The target was an (S)-ureidoglycine aminohydrolase cupin domain-containing protein from unclassified Spirochaetota.

Target sequence: MDRISVEKLNRGEREVKGIDTWDIWEKEPSEFDWSYVDEEHCYIIEGLARIETADGTVEIKKGDYVVFPVGLKCKWKVIKRIKKYFRFE

Starting antibody Fv, with heavy (HC) and light (LC) chains each numbered sequentially: VH: QVQLVQSGAEVKKPGSSVKVSCEASGVSLLSYAYSWVRQAPGQGLEWMGGIILIFDTTNYAQKFQGRVTITADGLTSTVYMELSRLRSEDTAVYFCARRPVSPGGISSKNAIWGQGTMVTVSA VL: DIQMTQSPSSLSASVGDRVTITCRASQSISKYLNWYQQKPGKAPSLLIFSASSLQSGVPSRFSGSGSGTDFTLTISSLQPEDFATYYCQQGYDYRLTFGQGTKVEIK

The predicted pose of the binder on its target:
């Protein structure tokens, strides 16, 4: 099982992926459990969250391109109102 | 570019049932909520019910409770809607649509729509 | 359940007219309101999402506004291809709840 991957994408890379055509999700500060049955790709537009996994905690924030692997079980902790583009692959 | 492809048009007699399919192209994915929406000639869009695949949870509009059944085959990424005890007023175009389900809720952006399936109910 | 009420149910207008359609939700849906255009025989086509964001490829004469319970779609200068039926649709929960529609007809 792969771990959460976090990287930065420049504008050209975002345009090639067509990220601005992806769906949008927003969430106020809150906590919730999640189990990924599909791989999620997302780009964080604003906000801050911490994702607790069996392998430790990953912080995600504005400008991050994040991949959540299939089979990941985690707890989302939204610290600042978060907004992201996302899709499942 | 995911497309939802629906089964073909049907002509049915009153009292019978119809089962319409909706298949998503590409890799079979479960993080979606599918809806069935119908439109009778000259009428508006009417939500009939839906299924949230990841939770295997169905909900039906009260008007259709007891007559509609929505099921899914996760292996083939196909969702079905069956409407029983058909009447002439069930003549409509039936659309499927889906929206992604992400952590903490369903997205705010648009659904992806199937092409529609005409069901005609006549004696 | 969230109910969506559109006004008006229909209107007649000429090419070049400014058209305004309103939509009211029975409870706050924040900014999670979409506007669709539908032409006969076609599936609905998204115009506006999240109350005011223009879908790619949609002409700038379309605009949306509002939040909470009251929302507006405006067509600043009606074109021949804009004669269609328009629906608001709440995106707050899993249901695809629509307003009853507004038919825009040629005068």
């Amino acid at each position: 099982m792969d771990r959460i991957s976090v990287e930065k994408l420049n504008r050209g890379e975002r345009e090639v992926k067509g990220i601005d055509t992806w769906d949008i999700w927003e969430k106020e500060p809150s906590e919730f459990d999640w189990s990924y049955v599909d791989e999620e790709h997302c780009y964080i537009i604003e906000g801050l969250a911490r994702i607790e996994t069996a392998d430790g905690t990953v912080e995600i924030k504005k400008g991050d391109y994040v991949v959540f692997p299939v089979g990941l079980k985690c707890k989302w902790k939204v610290i600042k109102r978060i907004k992201k583009y996302f899709r499942f692959e | 570019q995911v497309q939802l492809v629906q089964s073909g048009a049907e002509v049915k007699k009153p009292g019978s049932s119809v089962k319409v399919s909706c298949e998503a192209s590409g890799v079979s994915l479960l993080s979606y909520a599918y809806s069935w929406v119908r439109q009778a000639p000259g009428q508006g869009l009417e939500w009939m019910g839906g299924i949230i695949l990841i939770f295997d949870t169905t909900n039906y509009a009260q008007k259709f409770q007891g007559r509609v059944t929505i099921t899914a085959d996760g292996l083939t990424s196909t969702v079905y809607m069956e409407l029983s005890r058909l009447r002439s007023e069930d003549t409509a175009v039936y659309f499927c649509a889906r929206r992604p389900v992400s952590p903490g809720g369903i997205s705010s952006k648009n659904a992806i729509w199937g092409q529609g399936t005409m069901v005609t109910v006549s004696a | 359940d969230i109910q969506m009420t559109q006004s008006p149910s229909s209107l007649s207008a000429s090419v070049g007219d400014r058209v305004t359609i309103t939509c009211r939700a029975s409870q706050s849906i924040s900014k999670y309101l979409n506007w669709y255009q539908q032409k006969p025989g076609k599936a609905p086509s998204l115009l506006i999402f999240s109350a005011s964001s223009l879908q790619s490829g949609v002409p700038s004469r379309f605009s949306g506004s509002g939040s909470g319970t009251d929302f507006t779609l405006t067509i600043s200068s009606l074109q021949p291809e804009d004669f269609a039926t328009y629906y608001c649709q709440q995106g707050y929960d899993y249901r695809l709840t629509f307003g009853q529609g507004t038919k825009v007809e040629i005068k």

All structures and binding effects described here were computed, and only experiments could confirm them.

The first round changed HC Lys109 to Arg in CDR-H3. The lysine had hydrogen-bonded to the backbone of target Trp22 and rested against Asp23. The variant's predicted grip on the target tightened, and the mutation was kept. The arginine lay against target Ile24 instead, suggesting that its longer reach found a better fit while preserving a positive charge near this acidic stretch.

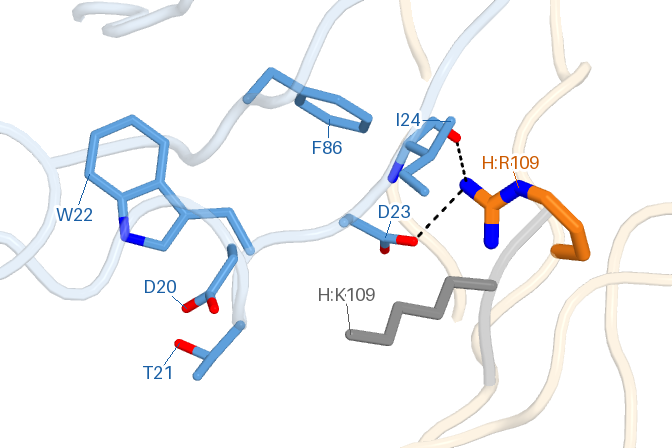
HC Lys109 to Arg near target Trp22, Asp23 and Ile24, with the old side chain gray, the new one orange and target residues blue. These views use one predicted model apiece and draw its polar contacts as dashes; only those that persist from model to model count as bonds in the text.

Round two changed HC Gly104 to Arg, at a CDR-H3 position whose backbone hydrogen-bonded to target Lys27. The mutation compromised predicted affinity and was dropped. The backbone bond survived, and contacts elsewhere even increased, so they did not explain the decline. The loop may have needed glycine's flexibility.

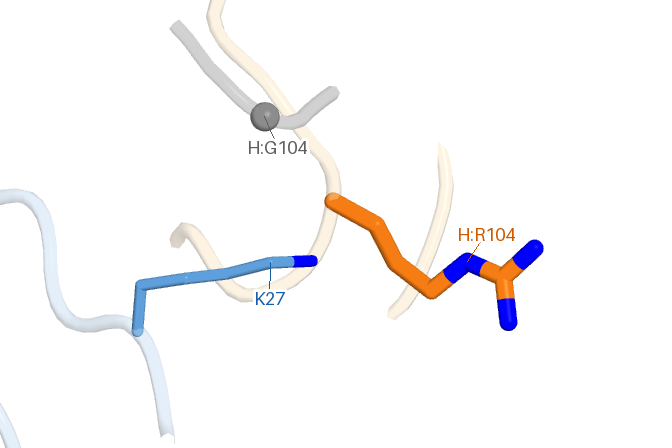
HC Gly104 to Arg beside target Lys27, with the old binder superposed on the new pose.

Round three combined HC Gly104 to Tyr, HC Ser107 to Arg and LC Ser30 to Asp. Of the original residues, only the glycine had a steady contact, its bond to target Lys27. Once these were introduced, the antibody became a weaker binder in the model. The tyrosine lay against target Lys27 and Phe32, the arginine grazed Ile24, and the aspartate found no partner. Backbone bonds from HC positions 103 and 104 disappeared, a cost that the new packing may not have repaid.

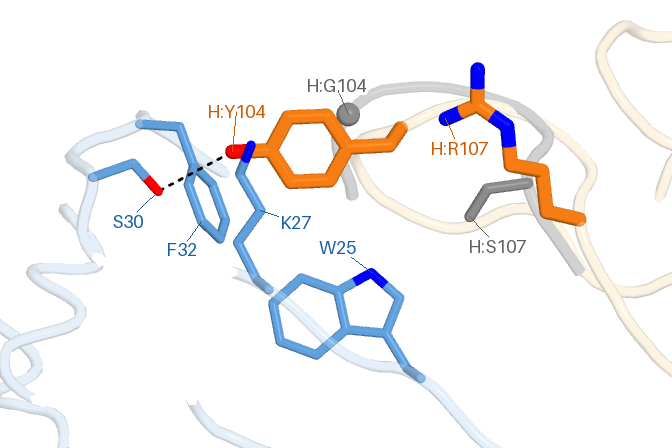
HC Gly104 to Tyr and Ser107 to Arg near target Trp25, Lys27 and Phe32, with the old binder superposed on the new pose.

In round four, HC Tyr32 to Ile, Gly104 to Leu and Arg109 to Leu replaced residues touching target Phe88, Lys27 and Ile24, respectively. This variant was expected to bind far less tightly than the best design so far. No reliable binding arrangement emerged, and the loss of an aromatic ring, a flexible residue and a charge could each have contributed.

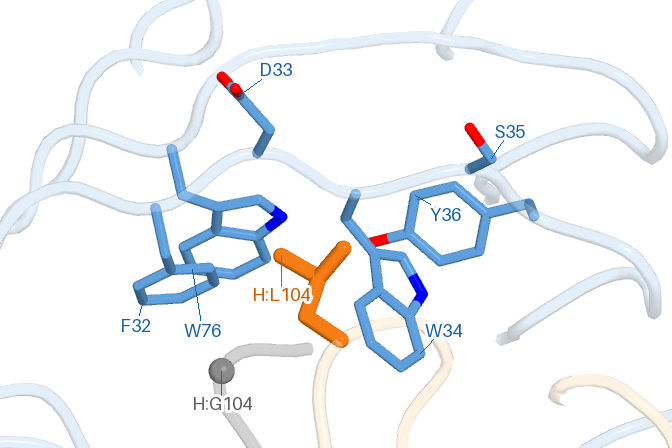
HC Gly104 to Leu near target Phe32, Trp34 and Trp76, with the variant placed on the earlier design's pose.

Round five changed HC Ile54 to Phe in CDR-H2, where the isoleucine nestled against target Trp34 and Val37. What followed was much looser predicted binding. The phenylalanine reached only Val37, and a new hydrogen bond from LC Ser50 to target Glu26 did not compensate. A rigid ring probably fitted beside Trp34 less well than a compact, branched side chain.

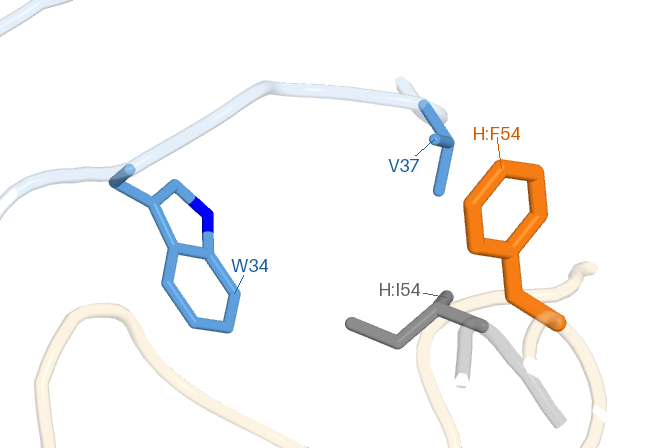
HC Ile54 to Phe beside target Trp34 and Val37.

Round six changed HC Asn110 to Tyr, replacing a CDR-H3 residue that touched and hydrogen-bonded to target Asp23. Introducing the tyrosine sharply lowered predicted affinity. The complex could not be modelled with confidence, plausibly because a bulky ring could not reproduce the small amide's close polar contact.

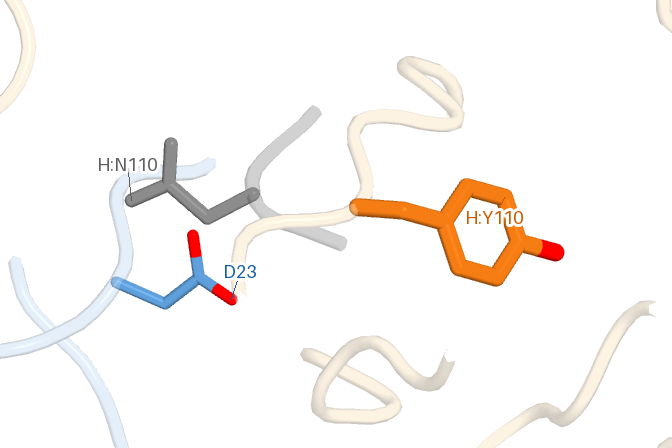
HC Asn110 to Tyr beside target Asp23, with the variant placed on the earlier design's pose.

Round seven brought together HC Ser107 to Asn, LC Tyr32 to His and LC Ser50 to His. The HC serine had no stable partner, while both LC residues brushed target Glu26. The variant's modelled grip loosened. LC His50 hydrogen-bonded to Glu26, but LC His32 lost touch with the target and HC Asn107 only skimmed target Trp25. These contacts offered no clear cause.

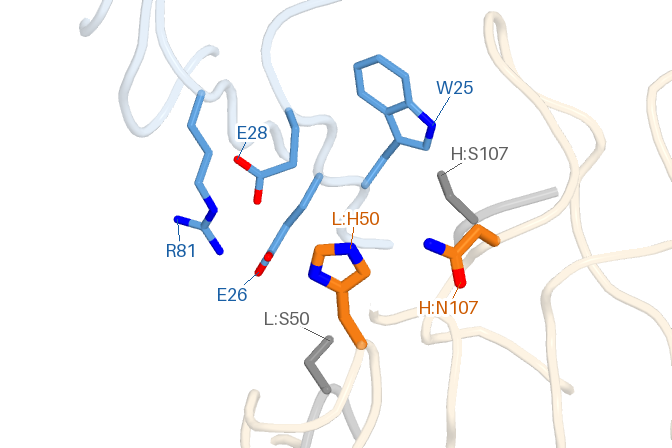
HC Ser107 to Asn and LC Ser50 to His near target Trp25 and Glu26.

Round eight combined HC Phe55 to Pro, Pro103 to Thr and Gly104 to Lys. The phenylalanine had leaned on target Trp34, and the glycine had bonded to Lys27. The proline had sat among target Phe32, Trp34, Tyr36 and Trp76, its backbone bonded to Trp25. The mutations severely compromised predicted affinity and left no dependable model of the complex. Together they probably disturbed both loop shape and packing against the target's aromatic patch.

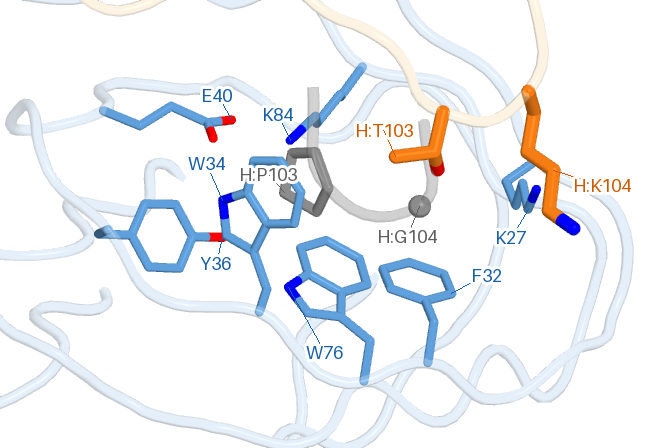
HC Pro103 to Thr and Gly104 to Lys near target Lys27, Phe32 and Trp34, with the variant placed on the earlier design's pose.

Round nine changed HC Ser107 to Val, where the serine still lacked a steady partner. With valine in place, the antibody was predicted to be neither a tighter nor a weaker binder, and serine was retained. The valine met target Phe86, and its HC neighbors Ile106 and Ser108 formed backbone bonds with target Glu26 and Ile24. HC Pro103 lost its bond to target Trp25, however, so gains and losses may have cancelled.

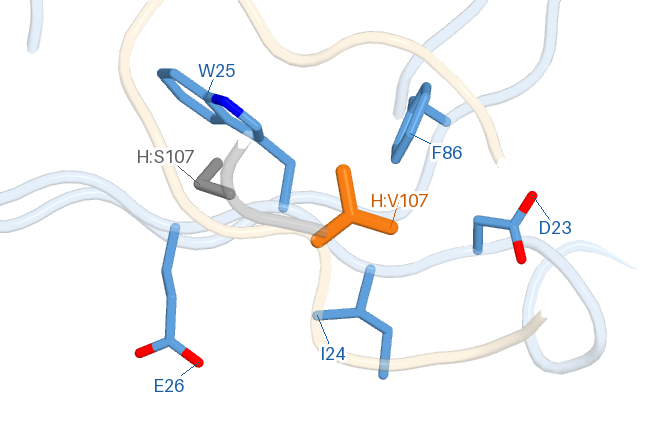
HC Ser107 to Val near target Ile24, Trp25, Glu26 and Phe86.

Round ten changed HC Pro103 to Phe, replacing the residue seated among the target's aromatic rings. Taken alone, this mutation was expected to give weaker binding than the best design so far. The backbone bond to target Trp25 remained, but the phenylalanine lay only against Trp34, losing Phe32, Tyr36 and Trp76. Proline's compact ring and constrained backbone apparently suited the patch better than a larger aromatic group.

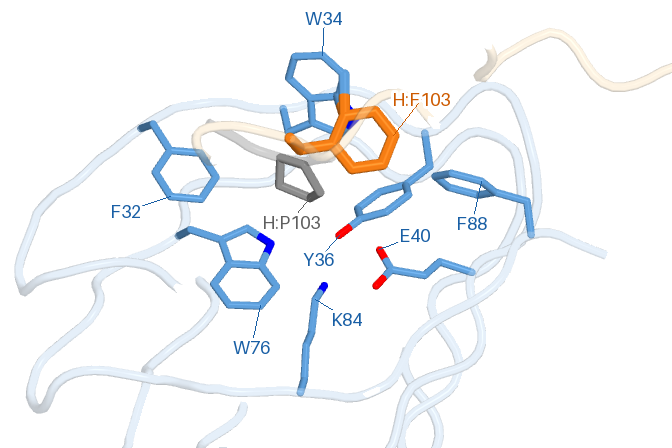
HC Pro103 to Phe near target Phe32, Trp34, Tyr36 and Trp76.

Round eleven changed the adjacent HC Ser102 to Met. The serine had rested on target Trp25. The model showed tighter binding, and the mutation joined HC Arg109 in the best design so far. Methionine kept the Trp25 contact and extended to target Glu40, Trp76 and Lys84, while HC Ser107 gained a backbone bond to target Ile24. The flexible, nonpolar chain probably filled space that serine had left empty, outweighing the loss of the bond between HC Gly104 and target Lys27.

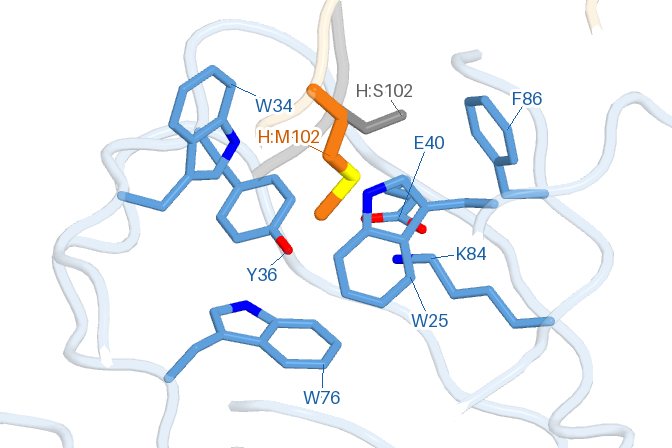
HC Ser102 to Met among target Trp25, Glu40, Trp76 and Lys84.

Round twelve changed HC Tyr32 to Asn in CDR-H1, where the tyrosine only lightly touched target Phe88. Introducing asparagine greatly lowered predicted affinity. It made no lasting contact, and HC Arg109 lost a backbone bond to target Asp23. The effect was large for so slight an original contact, suggesting that the ring also supported the binding loops.

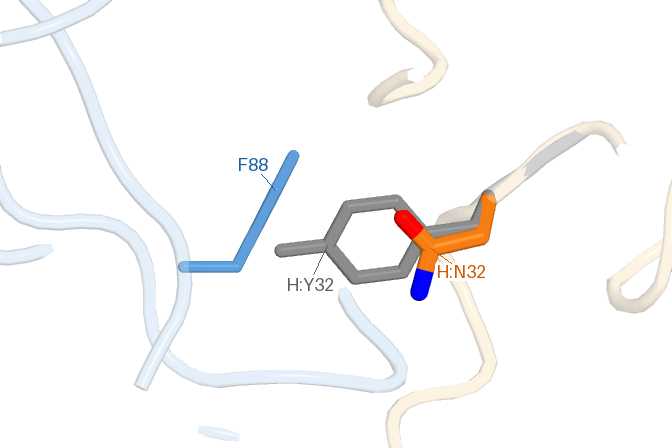
HC Tyr32 to Asn beside target Phe88.

Round thirteen combined HC Ser31 to Leu, Ser107 to Glu and Arg109 to Gln. HC Ser31 had hydrogen-bonded to target Asp38 and touched Phe88, and HC Ser107 had paired with the backbone of target Ile24. The arginine by then lay along target Asp20 to Asp23. The variant's predicted grip loosened drastically, and no trustworthy pose was found. Removing a hydroxyl beside Asp38 and making CDR-H3 more negative near acidic target residues were both plausible causes.

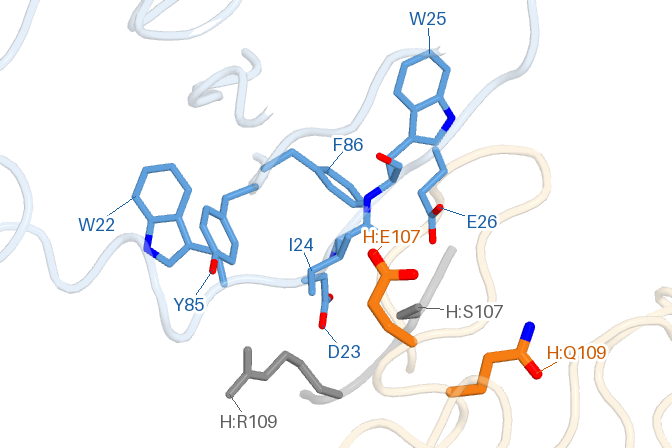
HC Arg109 to Gln and Ser107 to Glu near target Trp22, Asp23, Ile24 and Glu26, with the variant placed on the earlier design's pose.

Round fourteen combined HC Leu30 to Gly, Ser31 to Asn and Phe55 to Tyr. The leucine's backbone and the serine had bonded to target Asp38, and the phenylalanine had leaned on Trp34. The mutations boosted predicted affinity and were all kept. HC Asn31 hydrogen-bonded to the backbone of target Ser35, Val37 and Asp38, while HC Gly30 made only glancing contact and HC Tyr55 stayed on target Trp34. HC Met102 also reached target Phe32 and Trp34. The amide's ability to both donate and accept hydrogen bonds offered a likely explanation, although no mutation was tested separately.

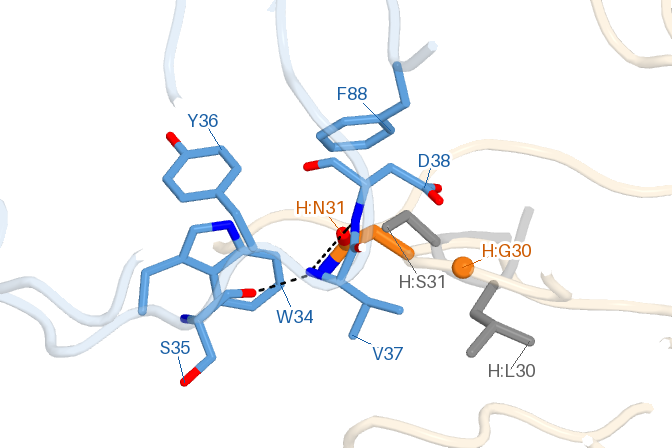
HC Ser31 to Asn and Leu30 to Gly near target Ser35, Val37, Asp38 and Phe88.

Round fifteen combined HC Asn31 to Gly, Tyr32 to Leu and Gly104 to Ser. The asparagine held its new backbone bonds, the tyrosine now touched target Phe88 and bonded to its backbone, and the glycine skirted target Trp25 to Lys27. Once these were introduced, the antibody became a far weaker binder in the model, with no convincing placement on the target. Stripping CDR-H1 of its amide and ring may have been responsible, although a contribution from HC Ser104 could not be excluded.

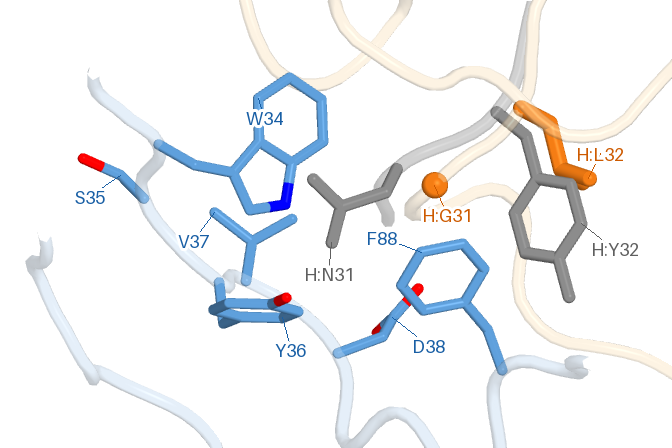
HC Asn31 to Gly and Tyr32 to Leu near target Ser35, Val37, Asp38 and Phe88, with the variant placed on the earlier design's pose.

The best design overall came from round fourteen and was predicted to bind far better than the starting antibody. It carried HC Leu30 to Gly, Ser31 to Asn, Phe55 to Tyr, Ser102 to Met and Lys109 to Arg.

Final sequence: VH: QVQLVQSGAEVKKPGSSVKVSCEASGVSLGNYAYSWVRQAPGQGLEWMGGIILIYDTTNYAQKFQGRVTITADGLTSTVYMELSRLRSEDTAVYFCARRPVMPGGISSRNAIWGQGTMVTVSA VL: DIQMTQSPSSLSASVGDRVTITCRASQSISKYLNWYQQKPGKAPSLLIFSASSLQSGVPSRFSGSGSGTDFTLTISSLQPEDFATYYCQQGYDYRLTFGQGTKVEIK

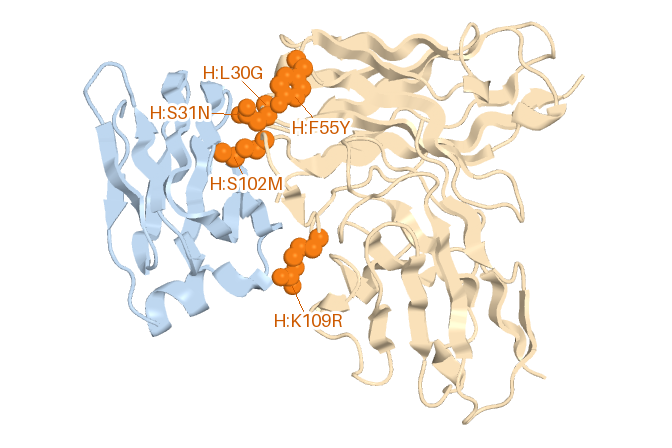
The whole final complex, with the target pale blue, the binder pale orange and side chains that differ from the start as orange spheres.

The predictions favored nonpolar side chains of the right shape against the target's aromatic patch of Trp25, Phe32, Trp34 and Trp76: a flexible methionine at HC 102, a compact proline at HC 103, and isoleucine at HC 54 beside an aromatic ring at HC 55. On either side, they favored polar residues able to bond to the target's backbone. HC Arg109 and Asn110 served target Asp20 to Asp23, while HC Asn31 and Tyr32 served target Ser35 to Asp38 and Phe88. The light chain contributed mainly a salt bridge from LC Lys31 to target Glu26.

The predictions disfavored bulky rings at HC 54, 103 and 110, and the loss of the ring at HC 32. Every variant that replaced HC Gly104 or removed the positive charge at HC 109 also fared worse, although most carried other mutations. Added bulk was favored where it appeared to fill an empty space, as at HC 102, and disfavored where a smaller residue already fitted.